# A nanobody against a nucleotidyl transferase domain, mutation by mutation

The surface this nanobody covers has an oily side and a charged side. A helix displays a cluster of aromatic rings, and nearby a strand and a loop mix acidic and basic side chains with exposed phenylalanine before leading into an arginine-bearing helix. The target is a polymerase nucleotidyl transferase domain-containing protein from Hyphomicrobiales, and the sequence may be just one domain of it.

Target: MTMRPSEALEMHRETIREILSRYPVSNPRVFGSVARGEDTEESDLDILVTPQPSLDYFELFRAQNEVGAAIGHSVDLRLDGEFSPRVLRRIQRDFTAL

Starting nanobody (VHH): QVQLQESGGGLVQPGGSLRLSCAASGSIVSDSNVGWYRQAPGKQREPVAISLVYGPTVYAEPVKGRFTISRDNAQNKVYLQMNSLKPEDTAVYYCWLFDLEDLKTSWGQGTQVTVSS

Computed backbone of the complex, before any changes:
Amino acid sequence: MTMRPSEALEMHRETIREILSRYPVSNPRVFGSVARGEDTEESDLDILVTPQPSLDYFELFRAQNEVGAAIGHSVDLRLDGEFSPRVLRRIQRDFTAL
Amino acid sequence: QVQLQESGGGLVQPGGSLRLSCAASGSIVSDSNVGWYRQAPGKQREPVAISLVYGPTVYAEPVKGRFTISRDNAQNKVYLQMNSLKPEDTAVYYCWLFDLEDLKTSWGQGTQVTVSS
């Protein structure tokens, strides 16, 4: 049974927070179609985090995989430094805190 | 609509080289984070090489020094040069793109790389 990533988020919010707390990231926020209320069963759960200086980029992919496995849905974990200031300001309008 | 089409996979002996190519349409490679993932039978898809627009290029530890990701912005393509190939590199390799304007992830259909004597 496939659920929408918005439903997976609501069901697993605490688990996502617990997993991310074990990585050198902070301030997890949801963006993209889930944050806009436009997600489908094929959508990713898009999460933006702020890296601590110690973050190994492959730790980011490990965190992404761990969250995805725990919630049974595709997750896309991104760093706020990956975006231009203009794009970051645009997605900030939609943010939903984790 | 973003489309990614990989090519360049095949059968190669250990120690050989392959160059994978990914042609993108519907997104501009120079404005996108791009990369290559791979999936071996019975395993999860894993990142191999990632090129960030605003950040470093990163490689999975098993491929450091052997694989090189690159871009051809004029032709809107992404490449993966794979040298000194080993049997454990056998997998389906997927082109990956995250469009920084549309905030959407796209995947290619995959190309098989088989390293066997």
């Amino acid at each position: 049974m496939t659920m929408r990533p918005s439903e997976a988020l609501e069901m697993h919010r605490e688990t996502i927070r617990e997993i991310l707390s074990r990585y050198p990231v902070s301030n997890p926020r949801v963006f993209g179609s889930v944050a806009r209320g436009e997600d489908t069963e094929e959508s990713d759960l898009d999460i933006l985090v702020t890296p601590q200086p110690s973050l190994d980029y492959f730790e980011l992919f490990r965190a992404q995989n761990e969250v995805g496995a725990a919630i049974g849905h595709s997750v896309d974990l991104r760093l706020d430094g990956e975006f231009s200031p203009r794009v970051l300001r645009r997605i900030q309008r939609d943010f939903t805190a984790l | 609509q973003v489309q990614l089409q990989e090519s360049g996979g095949g059968l190669v002996q250990p120690g050989g080289s392959l160059r994978l190519s990914c042609a993108a349409s519907g997104s501009i490679v120079s404005d996108s984070n791009v990369g290559w993932y791979r999936q071996a039978p019975g395993k999860q898809r894993e990142p191999v090489a990632i090129s960030l627009v605003y950040g470093p290029t990163v490689y999975a530890e098993p491929v450091k020094g052997r694989f090189t990701i690159s871009r051809d912005n004029a032709q809107n393509k992404v490449y993966l040069q794979m040298n000194s190939l080993k049997p454990e590199d056998t997998a389906v390799y997927y082109c990956w793109l995250f469009d920084l304007e549309d905030l959407k992830t796209s995947w290619g259909q995959g190309t098989q790389v088989t390293v066997s004597s």

Every structure and outcome here comes from a structural model, so each is a plausible prediction that no experiment has checked. Residues are numbered sequentially along each chain, not by an antibody scheme.

At the start, the nanobody's framework and CDR2 cover the target's aromatic Y57, F58 and F61. CDR1 and CDR2 meet the target loop around E82, while CDR3 spreads over the target's F31, R78, F83, R86 and R90. Each round mutates the nanobody and compares the result with the working design, the best version up to that point.

## 1. F98→Y

What does a hydroxyl on the CDR3 ring at position 98 do?

Result: Predicted affinity rises sharply. The phenylalanine lies against the target's R78 and F83, and tyrosine keeps both contacts while extending to D76. A ring with a polar tip plausibly suits a site where an aromatic neighbour sits beside charged ones. F98→Y enters the working design.

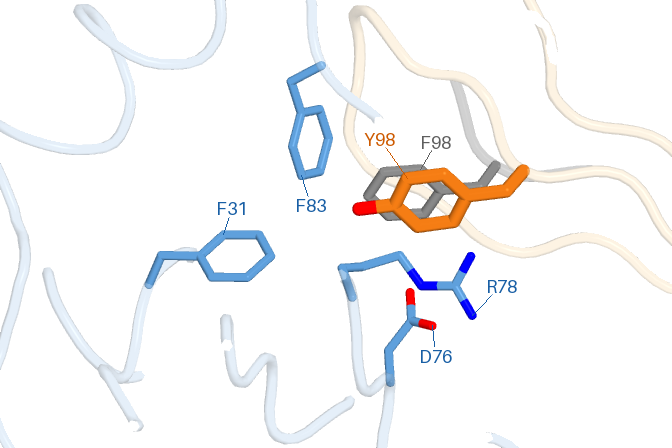
F98→Y near the target's F31, D76, R78 and F83, with the old side chain in gray, the new one in orange and target residues in blue. Only one of the repeated predictions is pictured each time, with dashes for its possible hydrogen bonds; only those that persist from model to model count as bonds in the text.

## 2. G55→L

What happens when this CDR2 glycine becomes leucine?

Result: The mutation is predicted to be beneficial. Glycine has no side chain and makes no lasting contact, whereas leucine rests against the target's G81 and E82. The gain probably comes from covering a piece of loop that this position previously left open. The working design now carries both F98→Y and G55→L.

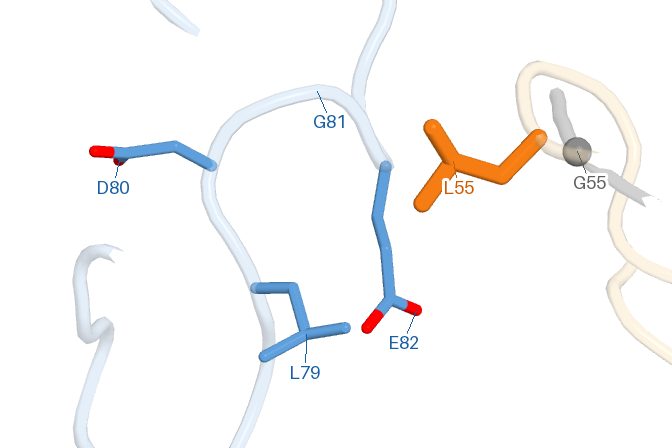
G55→L beside the target's L79, D80, G81 and E82.

## 3. Y98→F

How does the design fare with phenylalanine back at CDR3 position 98?

Result: It scores below the working design. The ring still meets the target's R78 and F83 but no longer reaches D76. Elsewhere, the nanobody's I50 leaves the target's Y57, and its T105 loses a hydrogen bond to the target's D76. The hydroxyl evidently still matters with leucine at 55, so tyrosine stays.

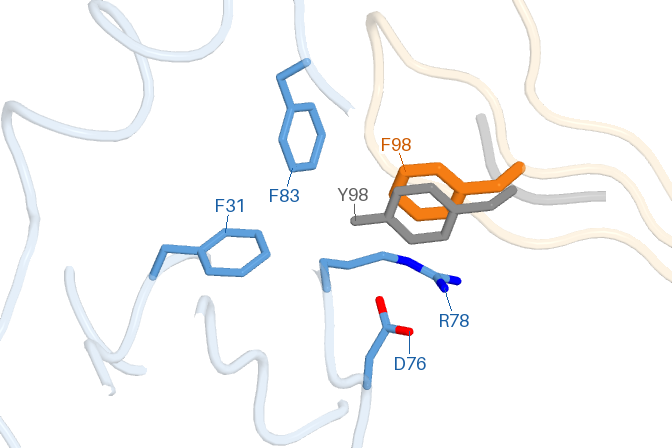
Y98→F with the target's F31, D76, R78 and F83.

## 4. Y98→R

What about a positive charge at the same position?

Result: The design ranks far lower. Arginine forms a salt bridge with the target's D76, but it also brings its charge close to the target's R78 and gives up F83. The nanobody's I50, V58 and L100 lose their contacts with the target's Y57, F58 and F83, respectively. Repulsion and the missing ring seem to outweigh the new ion pair, and Y98 is retained.

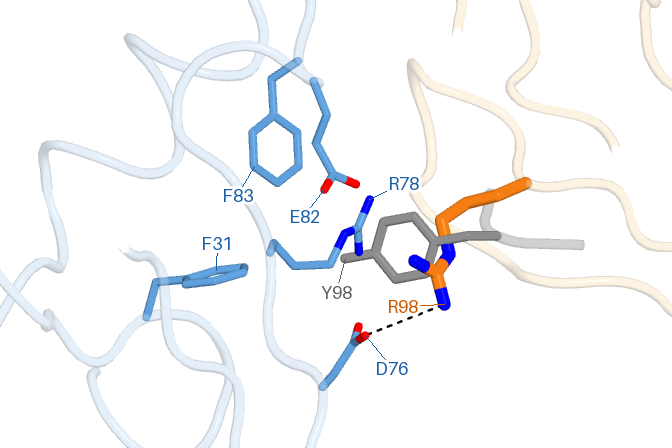
Y98→R among the target's D76, R78, E82 and F83.

## 5. V58→A

Does the size of this CDR2 side chain matter?

Result: Trimming it is predicted to be neutral. Alanine touches the target's Y57 and F58 just as valine does, suggesting that a methyl group is enough here. Meanwhile, the hydrogen bond to the target's D76 passes from the nanobody's T105 to its Y98. With no clear gain, the working design keeps valine.

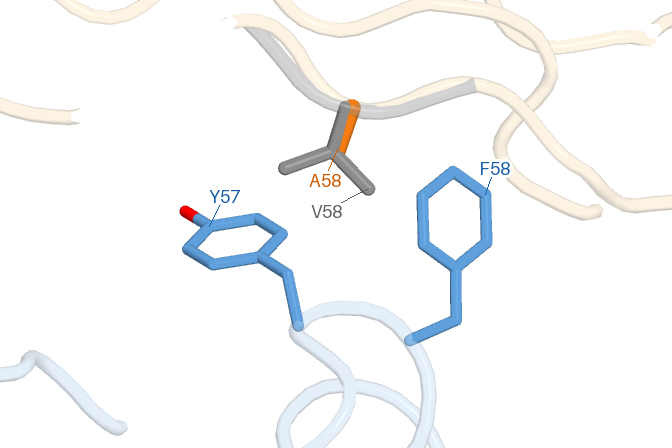
V58→A against the target's Y57 and F58.

## 6. Y59→F

What follows from removing the hydroxyl at CDR2 position 59?

Result: The variant ranks about level with the working design. Tyrosine and phenylalanine both only graze the target's F58, so the hydroxyl appears to have little to do at the interface. The mutation is not carried forward.

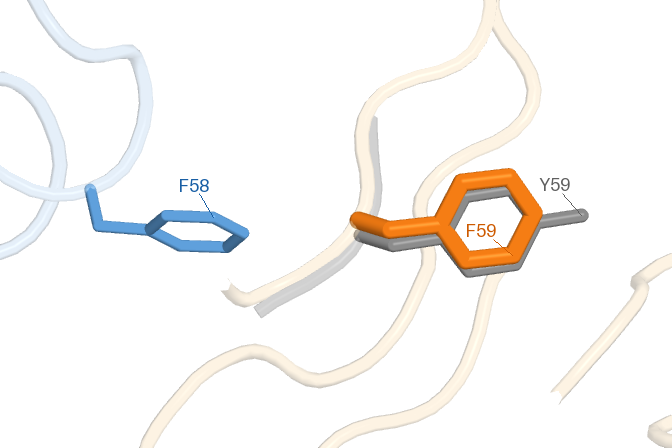
Y59→F next to the target's F58.

## 7. Y59→Q

And if glutamine replaces that ring altogether?

Result: This too is predicted to be harmless, with no gain. The faint contact with the target's F58 disappears at no evident cost, which suggests that position 59 is peripheral. The working design is unchanged.

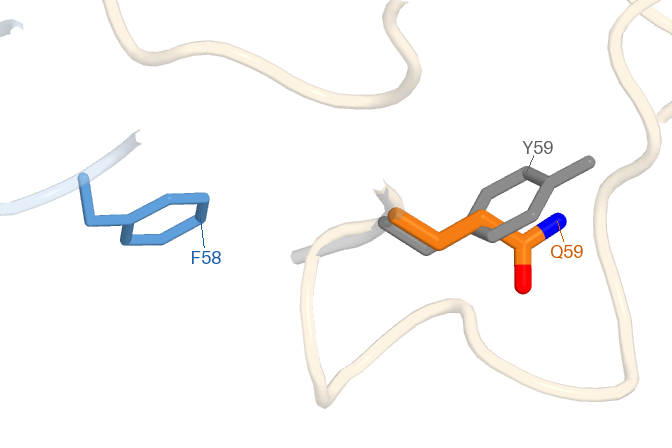
Y59→Q and the target's F58.

## 8. L52→A, Y54→Q and L55→S

How does CDR2 respond to smaller or more polar residues at these positions?

Result: Predicted affinity falls steeply. Position 52 loses the target's Y57, and position 55 loses G81 and E82. Where tyrosine 54 lies along the target's E82, F83 and S84, glutamine only brushes the loop. CDR2 seems to have shed much of its contact surface, though the cost cannot be divided among the mutations. None is kept.

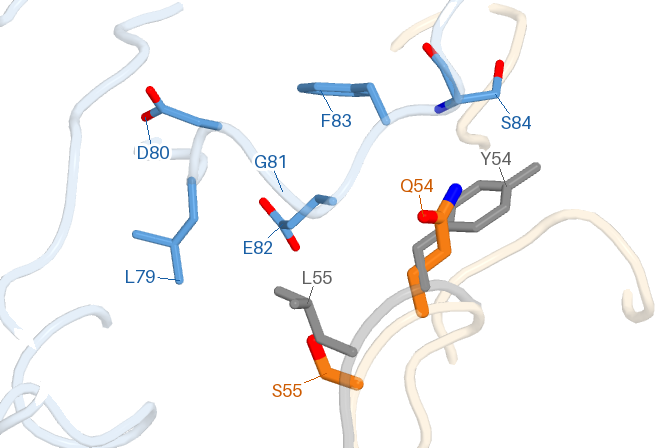
Y54→Q and L55→S along the target loop from L79 to S84.

## 9. Y54→R

What does arginine do in place of this CDR2 tyrosine?

Result: Predicted affinity holds roughly steady. Arginine covers the same target residues, E82, F83 and S84, and adds a hydrogen bond to the F83 backbone. Against that, the nanobody's L55 loses the target's E82, and T105 loses its bond to the target's D76. A long side chain with a flat end can apparently stand in for the ring, but the working design keeps tyrosine.

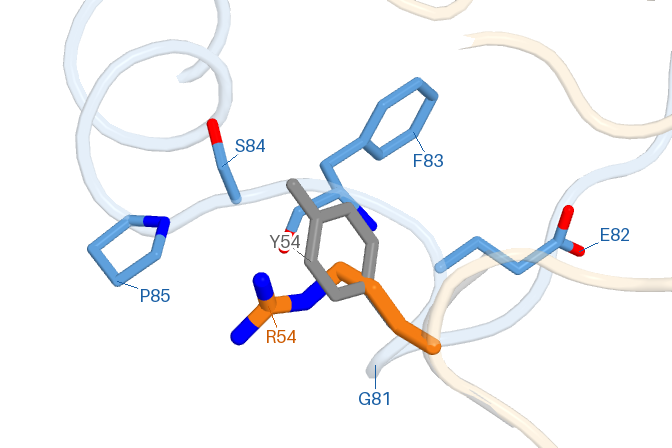
Y54→R over the target's G81, E82, F83, S84 and P85.

## 10. N33→K

What comes of putting lysine at this CDR1 position?

Result: The mutation is predicted to be strongly deleterious. Asparagine hydrogen-bonds to the target's E82, and on paper lysine could pair with that acid. Instead, the model cannot place the nanobody with confidence, leaving no reliable contacts to interpret. Lysine may be too long for the space, but that is conjecture. N33 stays.

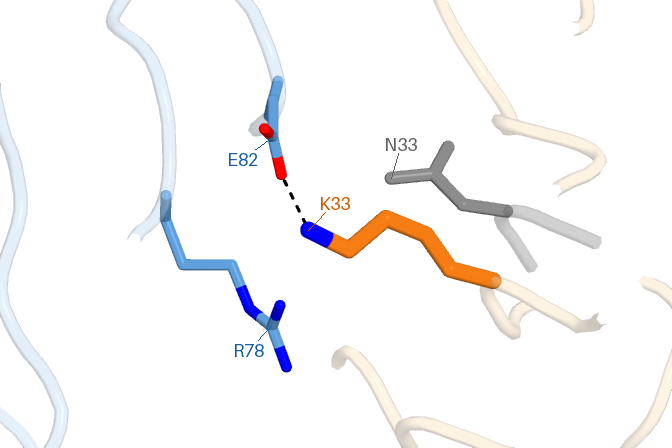
N33→K with the target's R78 and E82.

## 11. Y54→V

How does a short, branched residue perform at CDR2 position 54?

Result: It ranks lower. Valine touches the target's G81 and E82 but loses F83 and S84, and a new contact between the nanobody's L55 and the target's L79 does not make up the difference. Since arginine is tolerated here, reach probably matters more than aromaticity. Valine is dropped.

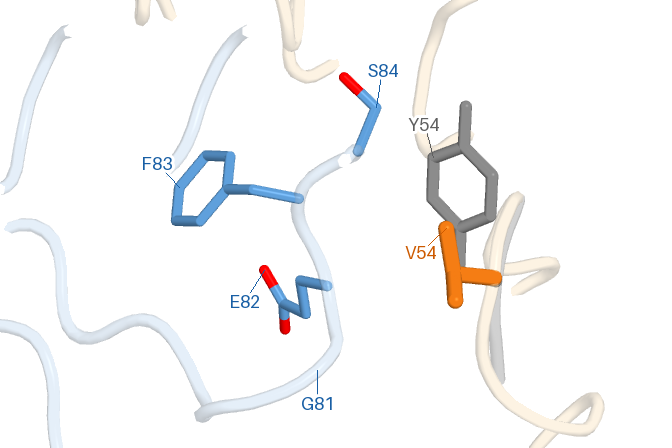
Y54→V beside the target's G81, E82, F83 and S84.

## 12. L55→N, V58→D and L100→Y

What is the effect of polar swaps in CDR2 combined with a ring in CDR3?

Result: The combination scores far below the working design. Asparagine 55 keeps the target's G81 but loses E82. Aspartate 58 loses the target's F58 and only skims Y57 and the acidic D56, an unpromising setting for a negative charge. The nanobody's T105 also lets go of the target's D76.

Tyrosine 100 actually gains contacts, adding the target's E82 and V87 to F83 and hydrogen-bonding to the E82 backbone. The CDR2 losses are a plausible cause, but none of these mutations is tested alone, and all are discarded.

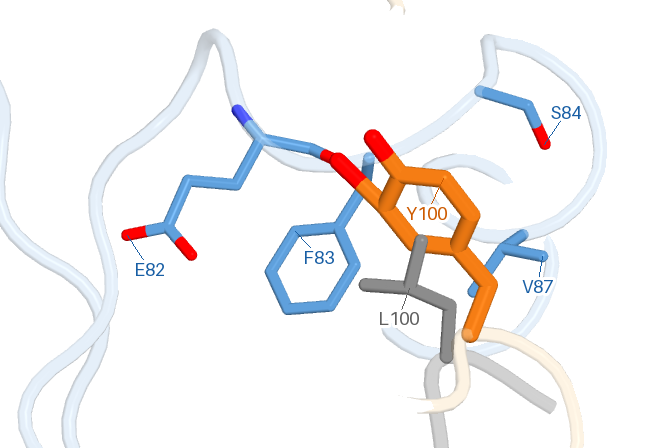
L100→Y with the target's E82, F83, S84 and V87.

## 13. L103→F

What does a larger hydrophobic residue do at CDR3 position 103?

Result: The change is predicted to be neutral. Leucine contacts the target's F31 and F83, and phenylalanine extends this to G32, V87 and I91. The hydrogen bond to the target's D76 again moves from the nanobody's T105 to Y98. The contacts do not explain why broader coverage brings no gain. Leucine remains.

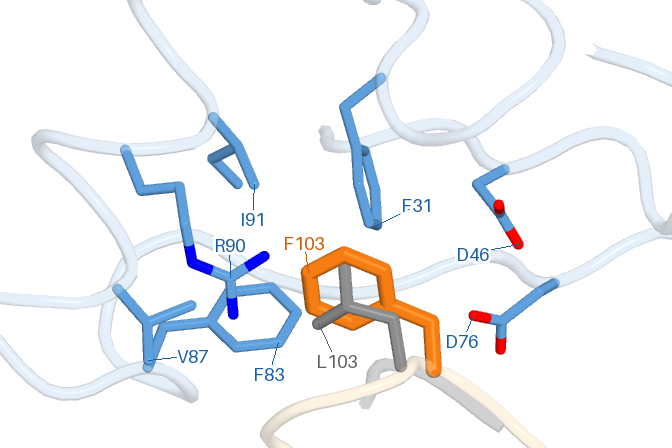
L103→F among the target's F31, F83, V87, R90 and I91.

## 14. Y54→R, V58→A and E101→D

How do these CDR2 mutations combine with a shorter acid in CDR3?

Result: The design ranks about the same. Arginine 54 follows the target loop as tyrosine does and hydrogen-bonds to the E82 backbone, while alanine 58 keeps the target's Y57 and F58. Aspartate 101 preserves glutamate's salt bridges to the target's R86 and R90, along with the backbone hydrogen bond to R90.

Nearby, the nanobody's L55 trades the target's G81 for L79, its L100 picks up E82, and its T105 loses D76. The main interactions survive, which fits the outcome, and the set is not adopted.

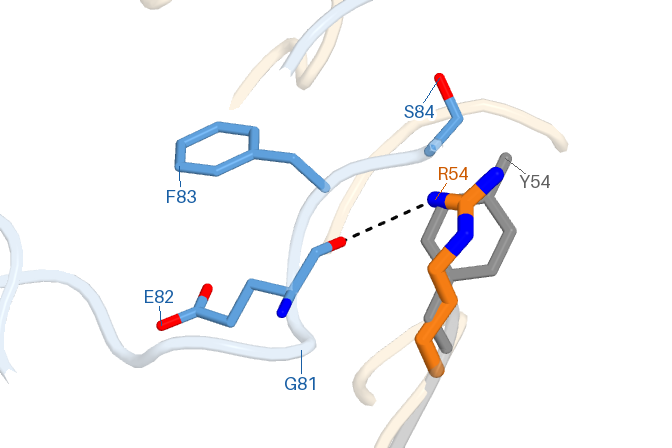
Y54→R alongside the target's G81, E82, F83 and S84.

## 15. L100→R

What happens when this CDR3 leucine becomes arginine?

Result: The swap is predicted to be very harmful. Leucine sits against the target's F83, whereas arginine makes only glancing contact with E82, F83, S84, V87 and R90. Losing a nonpolar contact while bringing positive charge toward the target's R90 is a likely explanation. L100 stays.

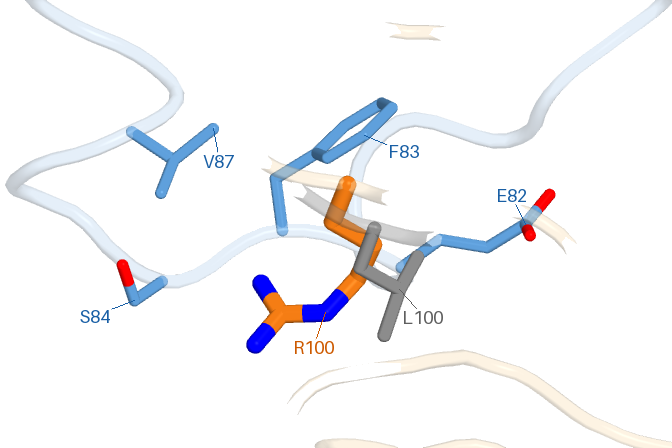
L100→R near the target's E82, F83, S84 and V87.

## 16. Y98→F, E101→D and T105→S

What do these conservative CDR3 mutations do together?

Result: Predicted affinity falls. Phenylalanine 98 again misses the target's D76, although serine 105 keeps threonine's hydrogen bond to it. Aspartate 101 holds the backbone hydrogen bond to the target's R90 but this time forms neither salt bridge. Y98→F is unfavorable alone in round 3 and could account for the drop, so the role of the shorter acid is uncertain. The working design stands.

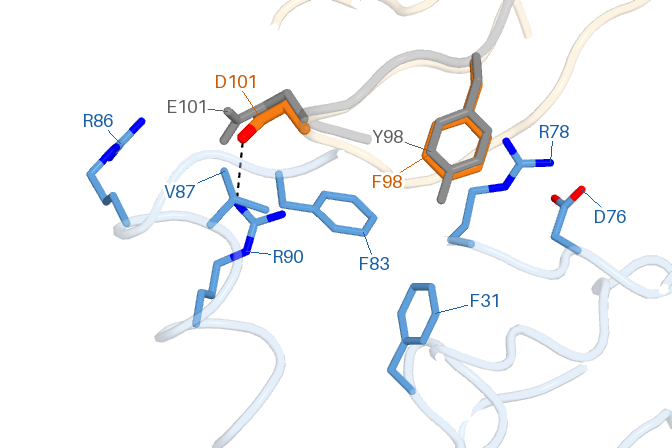
Y98→F and E101→D with the target's D76, R78, F83, R86 and R90.

## 17. L52→H, Y54→R and V58→A

How does CDR2 fare with histidine, arginine and alanine at these positions?

Result: The design scores above the working design. Histidine 52 keeps leucine's contact with the target's Y57 and also reaches E82, forming a hydrogen bond. Arginine 54 shifts away from the target's F83 and S84 to lie along L79, G81 and E82, bonding to the D80 backbone. Alanine 58 retains only the target's F58.

The rest of the interface adjusts. The nanobody's Y37 gains a hydrogen bond to the target's Y57, P47 settles against the same ring, and V53 meets the target's E82. The nanobody's L55 leaves the target's G81 and E82, and Y98 leaves F83.

Y54→R and V58→A are each neutral alone, which points toward histidine and its ability to serve both a ring and an acid. It is never tested by itself, however, so the gain belongs to the combination. All three mutations are kept.

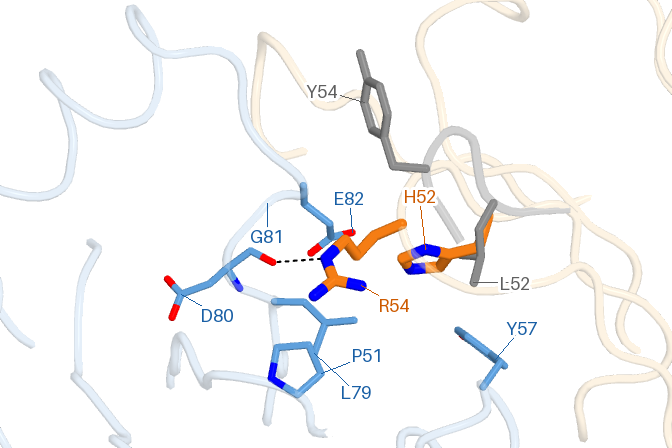
Y54→R and L52→H with the target's Y57, L79, D80, G81 and E82, the old nanobody overlaid on the new pose.

## The final design

Round 17 gives the best design overall. It carries L52→H, Y54→R, G55→L, V58→A and F98→Y, ranks far higher than the start, and has a confidently predicted interface.

Final nanobody: QVQLQESGGGLVQPGGSLRLSCAASGSIVSDSNVGWYRQAPGKQREPVAISHVRLPTAYAEPVKGRFTISRDNAQNKVYLQMNSLKPEDTAVYYCWLYDLEDLKTSWGQGTQVTVSS

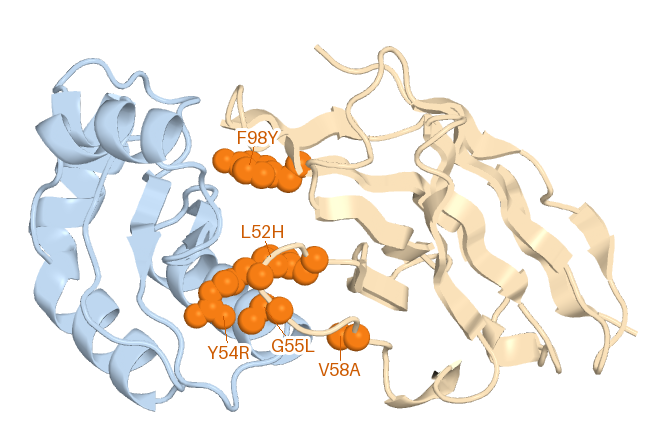
The whole final complex, with the target in pale blue, the nanobody in pale orange and side chains that differ from the start as orange spheres.

## What this target wants

The predictions favor a largely nonpolar cover for the target's Y57, F58 and F61, supplied by the nanobody's Y37, P47, I50, A60 and W96. Valine or alanine serves at position 58. Leucine is preferred to glycine at 55, where it ends up against the target's L55, Y57 and L79.

Along the target loop around E82, they favor hydrogen-bonding partners: asparagine at nanobody position 33, and histidine at 52 in company with R54 and A58. Position 54 does best with a long side chain, either tyrosine or arginine.

In CDR3, the clearest preference is tyrosine at 98, beside the target's R78. Leucines at 100 and 103 cover the target's F83, and an acid at 101 faces its R86 and R90. Position 103 also accepts phenylalanine, and peripheral position 59 tolerates both replacements tried.

The predictions argue against lysine at 33, arginine at 98 or 100, valine at 54, and trading several of CDR2's hydrophobic residues for small or polar ones at once. On this mixed surface, a nearby acid is not reason enough to add a positive charge.